User: What surface does this nanobody cover on its target, a phage related protein from Pseudomonadota?

Target: MTGGKYDDYLEQRGRLIILQQLACEFNGHMHEERIQGILDRYLISRSIEWVRTQLRKLSELGAVKLQQDGGKLIAGLTRVGRDHIERRSPLDGVAWPDDEA

Starting nanobody: QVQLQESGGGLVQPGGSLRLSCAASGFTVSRSELNWVRQAPGEGREWVSSIIGRSGDTYYADSVKGRFTIARDNVKNTLYLLMDSLKSDDTAVYYCARIRLGPSAGVVLQVSWGQGTQVTVSS

Folding the sequences together gives this model.
């Protein structure tokens, strides 16, 4: 209905997608532009500044570790982030994974 | 395995109504994130509406809010888009899409698309 509720949904879902994709990455790390492209593929088409906001929130939660490379963010998955996507410990503001099987 | 098939599109006058259907197989609509996305000629994809798996929460793009309703029928395993007060700007191919966000380690996340159904709004 309102844009605010949908924005909250997108943020929480986007944060989950970021964690899930980091867990699939061979070296566990990903540049912000690649994260932006992945989110777009999953129907979340947002600016790089929006992506950085999600990454900083995930870092505040302890779910990712952020590094800078030439002024751009690189995110790496932590144990805290992995515990969320494996349904062991929920993170506030991150969508809960589908438990399907 | 996963299949989505849209139907119900057609030609309609401005102000008219249509109901689009998306028949699903290979997964359960009540447990999935399902989306309607449209694409007008020569334009990129535009997200229209979502219904979220177990919660059933619904979301709409500002351009369709108050005119479109997303719904699902868990018995028929079918997603719907009820479109009222149609405008020429709504002319597009409408696709249903399922996003799979399961917590499987190492599994590539997927978007499954239907073939689309044409909606044309013209006088």
């Amino acid at each position: 209905m309102t844009g605010g509720k949908y924005d909250d949904y997108l943020e929480q879902r986007g944060r989950l997608i970021i964690l899930q994709q980091l867990a699939c990455e061979f070296n566990g790390h990903m540049h912000e532009e690649r994260i932006q492209g992945i989110l777009d593929r999953y129907l979340i088409s947002r600016s790089i500044e929006w992506v950085r906001t999600q990454l900083r929130k995930l870092s505040e939660l302890g779910a990712v570790k952020l590094q800078q490379d030439g002024g751009k963010l690189i995110a790496g998955l932590t144990r805290v982030g992995r515990d969320h996507i494996e349904r062991r410990s929920p993170l506030d503001g991150v969508a809960w994974p589908d438990d399907e099987a | 395995q996963v299949q989505l098939q849209e139907s119900g599109g057609g030609l309609v006058q401005p102000g008219g109504s249509l109901r689009l259907s998306c028949a699903a197989s290979g997964f359960t609509v009540s447990r999935s994130e399902l989306n309607w996305v449209r694409q007008a000629p020569g334009e990129g994809r535009e997200w229209v509406s979502s219904i979220i798996g177990r919660s059933g929460d619904t979301y709409y793009a500002d351009s369709v809010k108050g005119r479109f309703t997303i719904a699902r029928d868990n018995v028929k395993n079918t997603l719907y888009l009820l479109m009222d007060s149609l405008k020429s700007d709504d002319t597009a191919v409408y696709y249903c899409a399922r996003i799979r966000l399961g917590p499987s380690a190492g599994v590539v996340l997927q978007v499954s698309w239907g073939q689309g159904t044409q909606v044309t709004v013209s006088s």

Reply: It covers a mostly helical face, where the target's Y6, Y9, I17, Y42 and L43 offer aromatic and aliphatic surface around R13, and it reaches the acidic tail near D99. Numbering runs sequentially along each chain, not by an antibody scheme. All structures, and all verdicts on whether binding rises, falls or holds, are computed rather than measured.

User: What does L109G+V111W do to the starting nanobody?

Reply: The mutant is predicted to bind more weakly. In the binder's CDR3, L109 and V111 both rest against target Y42, and L109 also meets target Q21. The mutant cannot be placed reliably, so its contacts are unknown. Glycine may remove useful packing, or tryptophan may crowd the tyrosine.

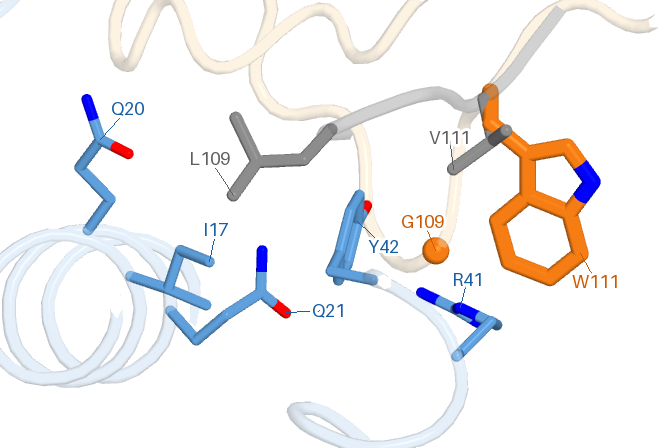
L109G+V111W is overlaid on the earlier pose near target Q21, R41 and Y42, with old side chains gray, new ones orange and target residues blue. Each close-up shows one of several predicted models, with close polar atoms joined by dashes; a bond that most other predictions lack is treated as absent in the text.

User: And R31Y+Y59Q?

Reply: That is a predicted loss against the starting design. Binder Y59 in CDR2 lies against target Y6 and Y9, while R31 in CDR1 has no stable partner. The mutant's binding geometry is uncertain, but removing a ring from an aromatic cluster is a plausible cost.

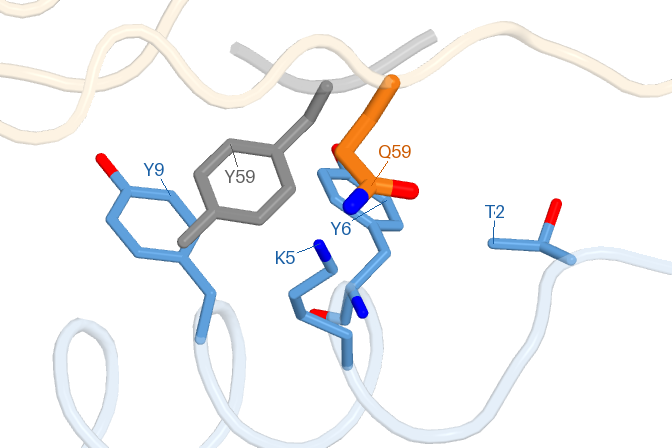
Y59Q is shown with target K5, Y6 and Y9.

User: How about L101I+P103R+L109A+Q110G?

Reply: This mutant is predicted to bind more tightly and becomes the current lead. All four replacements are in CDR3. I101 keeps the packing on target R13 and I17 and adds L16. R103 settles against target D99, though near the like charge of target R87. A109 gives up target Q21 but holds Y42, to which the binder's G110 adds a backbone hydrogen bond. The loop may fit more closely, but no single replacement can take the credit.

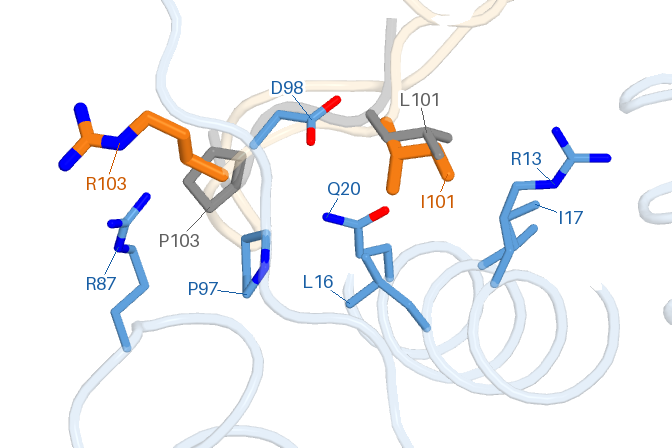
P103R and L101I appear with target R13, L16, I17, R87 and D98.

User: What happens with R100Y+I101M?

Reply: It gives a predicted gain, and both replacements are carried forward. Binder position 100 trades a salt bridge with target E100 for tyrosine packing on target D98. M101 still covers target R13, L16 and I17, and its backbone now hydrogen bonds to D98, including a backbone-to-backbone bond. Securing the tail this way may outweigh losing both the salt bridge and binder G110's bond to target Y42.

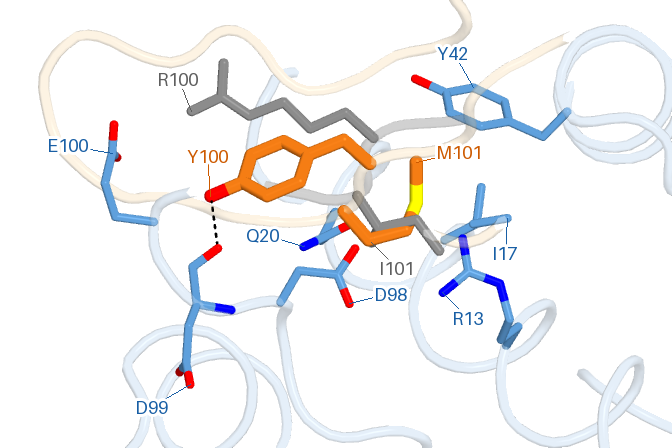
R100Y+I101M is drawn with target R13, I17, D98 and E100.

User: What about G102K?

Reply: The mutant is predicted to bind far worse than the current lead. Binder G102 only grazes target Q20 and D98. K102 makes a backbone hydrogen bond to Q20, but binder Y100 comes off target D98. Glycine may allow a CDR3 shape that a residue with a side chain disturbs.

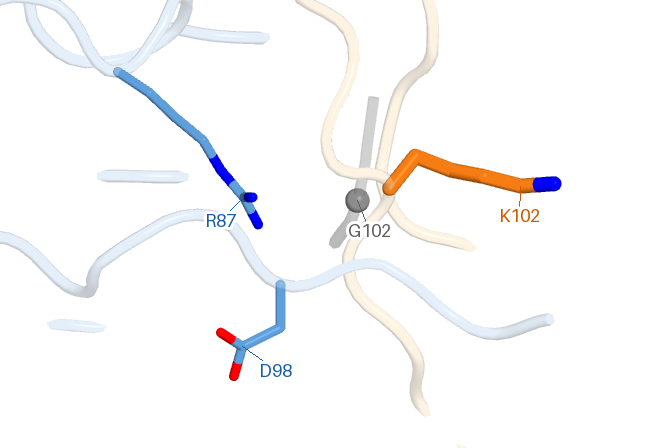
G102K is shown beside target R87 and D98.

User: And Y59H+G102T+S104F+V111Q?

Reply: A large predicted loss results. H59 packs against target K5 and Y6 as the tyrosine does, T102 makes only glancing contacts, and F104 finds no lasting partner. Q111 stays on target Y42 and bonds to the backbone of target R41. The binder even gains salt bridges to the tail and packing through V108. However, its Y100 packing and one M101 backbone bond, both to target D98, disappear. That echoes G102K, although four replacements leave the cause open.

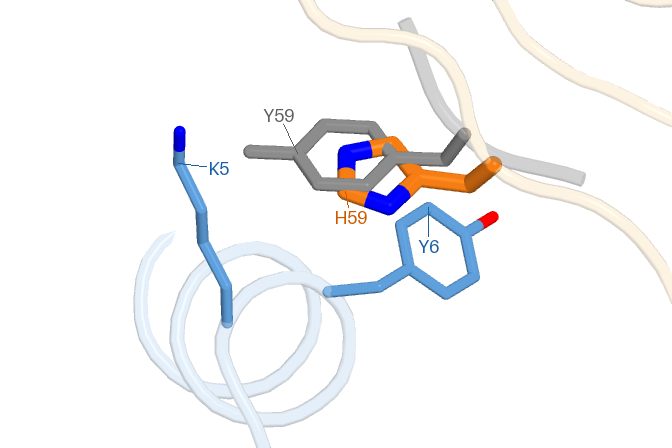
Y59H appears with target K5 and Y6.

User: What does E33D do?

Reply: It is predicted to bind worse. Binder E33 in CDR1 hydrogen bonds to target Y9, forms a salt bridge with target R13 and packs against both. Aspartate keeps the polar links but loses the packing on R13, and a new salt bridge from binder R31 to target D99 apparently does not compensate. Glutamate's extra methylene seems useful.

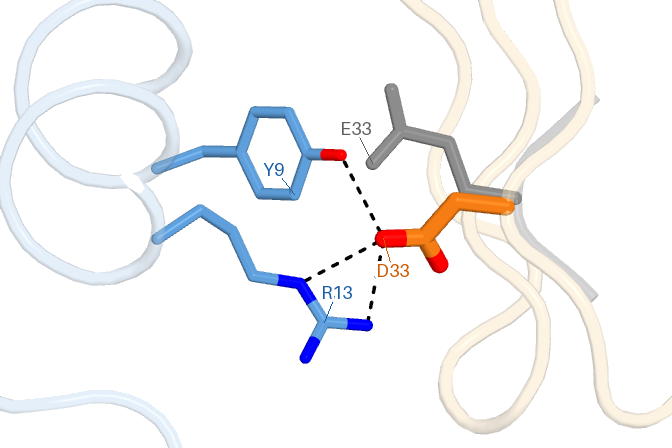
E33D is drawn with target Y9 and R13.

User: And R31W?

Reply: Predicted binding is essentially unchanged, so the current lead stays. Binder R31 merely brushes target E100, and tryptophan makes no persistent contact, which suggests a position at the fringe of the interface.

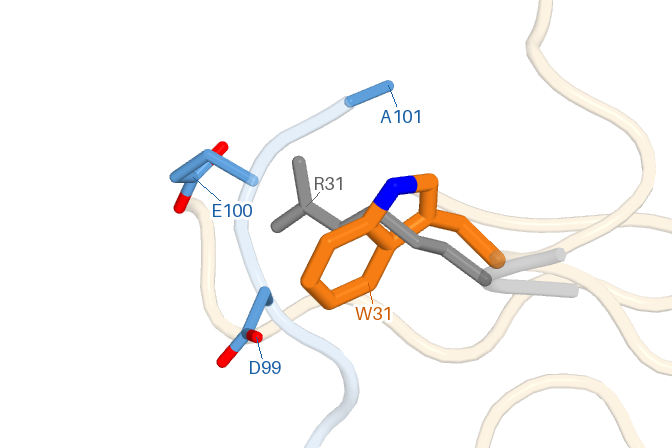
R31W is shown near target D99, E100 and A101.

User: How does R31Y+Y100N+A105H+V107H fare?

Reply: This one is predicted to bind more weakly. Y31 only skims the target's tail, and CDR3 positions 105 and 107 have no stable contact before or after. N100 loses the ring's packing on target D98, while binder M101 loses its backbone bonds to D98 and its contact with target L16. The tyrosine may help hold its neighbor in place.

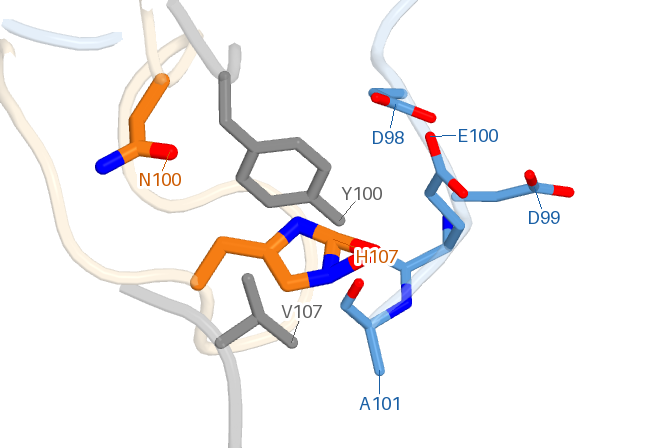
Y100N and V107H appear with target D98, D99, E100 and A101.

User: What about R31Y+R54N+Y100V+A105S?

Reply: The predicted loss is large. In the binder's CDR2, N54 lacks arginine's salt bridge to target D99, and in CDR3, V100 leaves target D98 and hardly reaches target Y42. Contacts at binder positions 31 and 105 change little. Releasing two holds on the acidic tail probably explains the drop, though their shares cannot be separated.

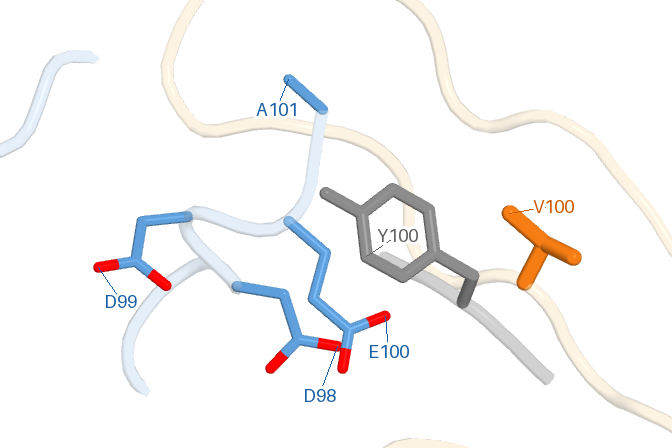
Y100V is drawn with target D98, D99, E100 and A101.

User: And I99E?

Reply: It is predicted to bind far more weakly. Binder I99 in CDR3 nestles against target Y42 and L43. No trustworthy placement emerges for the mutant, but a carboxylate would be expected to pay heavily for shedding water beside these hydrophobic side chains.

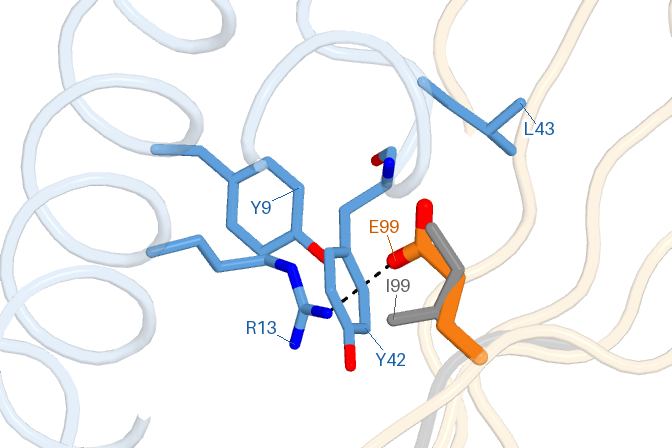
I99E is shown among target Y9, R13, Y42 and L43.

User: What comes of A105V+G110R?

Reply: The pair brings a predicted loss. Binder V105 gains packing on target I85 and E86, while R110, like the glycine, has only faint contact with target Y42. These contacts do not explain the result. Losing glycine's flexibility is one possibility.

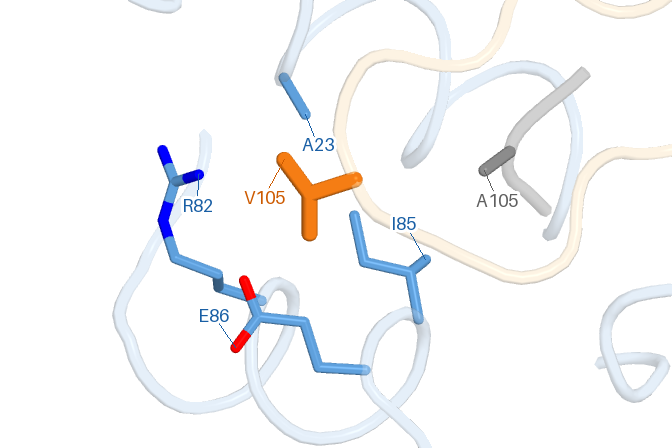
A105V appears near target I85 and E86, with the old binder overlaid on the new pose.

User: How about R31T+I52M?

Reply: The mutant is predicted to bind worse. T31 drops a marginal contact with target E100, and M52 in CDR2 lies against target Y9 just as isoleucine does. The contacts offer no clear cause, though the stiffer, branched isoleucine may fit that ring better.

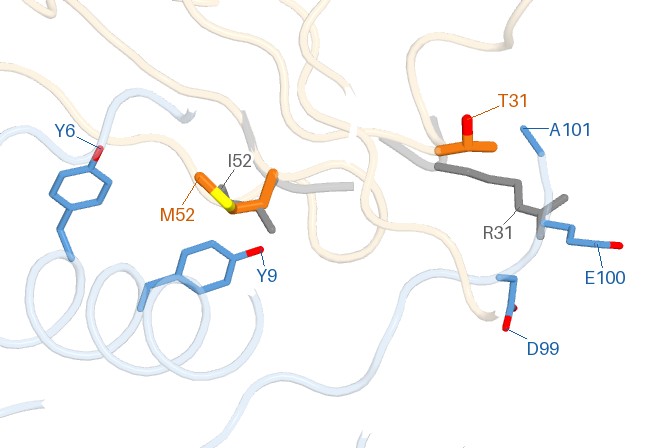
R31T+I52M is drawn with target Y6, Y9, D99 and E100.

User: What does M101L do?

Reply: It is predicted to bind far more tightly and becomes the current lead. Binder L101 keeps methionine's packing on target R13, L16 and I17 and the backbone bonds to target D98. It adds packing on target Y42 and a backbone hydrogen bond to target Q20. Branched leucine probably fills the space between the helices more snugly. This restores the starting residue, now in a remodelled loop, and shows why a replacement inherited from a successful group is worth testing alone.

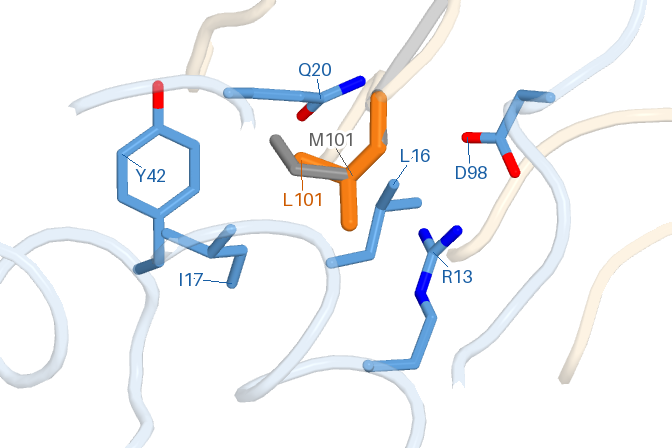
M101L is shown with target R13, L16, I17, Q20, Y42 and D98.

User: And N35L+I99D?

Reply: Against the current lead, that is a predicted loss. Binder N35 in CDR1 sits against target L43, which leucine scarcely reaches. Binder D99 abandons target Y42 and L43 for a salt bridge with target R13. Binder E33 loses its own bridge to R13 and ends up near the like charge of target D98, and binder V37 slips off L43. New contacts with target T2 and Y6 seem not to repay the lost hydrophobic cover.

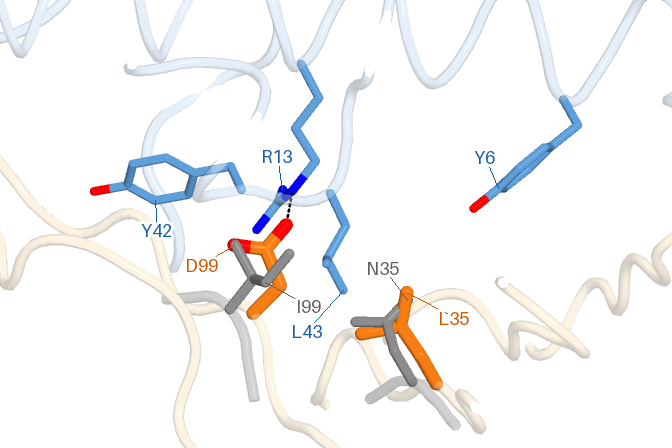
N35L+I99D appears with target Y6, R13, Y42 and L43.

User: What about F27Y+S50K?

Reply: Predicted binding stays about level, and neither replacement is kept. K50 in CDR2 turns a light touch on target Y6 into packing and a hydrogen bond, while Y27 in CDR1 loses a faint contact with target A101. The cost of partly burying lysine may cancel its new contacts.

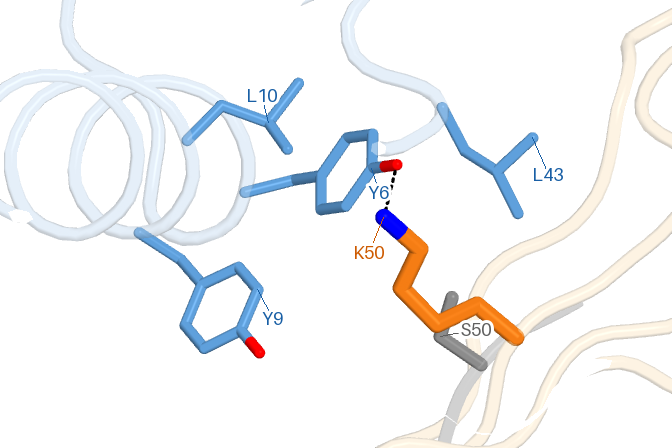
S50K is drawn with target Y6, Y9, L10 and L43.

User: How does I52Y fare?

Reply: It is predicted to bind much worse. Binder Y52 reaches target Y6 as well as Y9, but binder E33 loses its hydrogen bond and packing with Y9, and binder R103 moves near the positive charge of target R87. The bulky ring probably disrupts more than it adds.

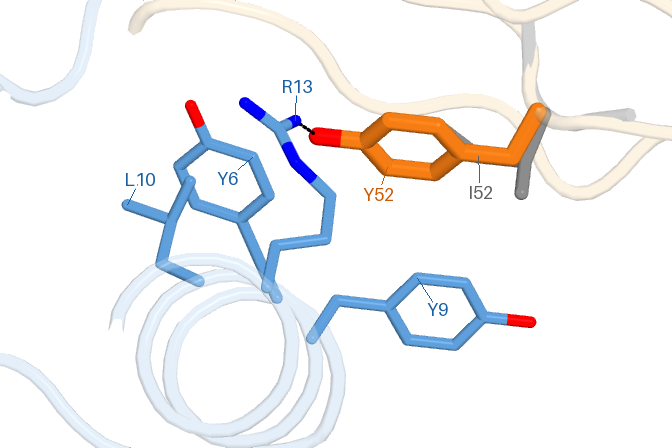
I52Y is shown with target Y6, Y9, L10 and R13.

User: Which design comes out best overall?

Reply: The current lead after M101L does, and it is predicted to bind far better than the start. Its net replacements, all in CDR3, are R100Y+P103R+L109A+Q110G, and its interface is modelled with confidence.

Final nanobody: QVQLQESGGGLVQPGGSLRLSCAASGFTVSRSELNWVRQAPGEGREWVSSIIGRSGDTYYADSVKGRFTIARDNVKNTLYLLMDSLKSDDTAVYYCARIYLGRSAGVVAGVSWGQGTQVTVSS

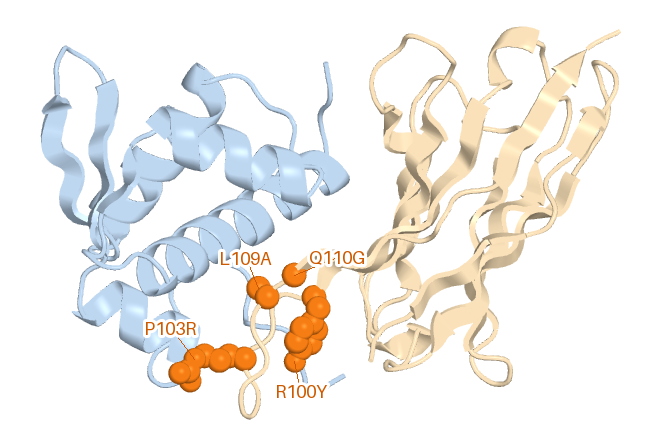
The whole final complex shows the target in pale blue and the binder in pale orange, with side chains that differ from the start as orange spheres.

User: So what does this target want from a binder?

Reply: The predictions favor a CDR3 that holds the helices and the acidic tail together. Leucine at binder position 101 has the clearest support, covering target R13, L16, I17 and Y42 while its backbone bonds to target Q20 and D98. Around it, they favor hydrophobic isoleucine at 99 against target Y42 and L43, tyrosine at 100 against target D98, and glycine at 102, although the evidence for the tyrosine comes only from combined replacements.

Elsewhere on the binder, they favor glutamate at 33 for target Y9 and R13, and compact isoleucine at 52 beside Y9. Binder R54 supplies a positive charge for target D99, binder W47 and Y59 lay aromatic rings on target Y6, and binder N35, V37, V111 and W113 surround target Y42 and L43. None of these supporting positions is tested alone.

The predictions argue against acidic residues at binder position 99, side chains at 102, a shorter acid at 33 and a bulky ring at 52. Extra contacts at the rim bring no predicted gain in mutants that disturb the central ones.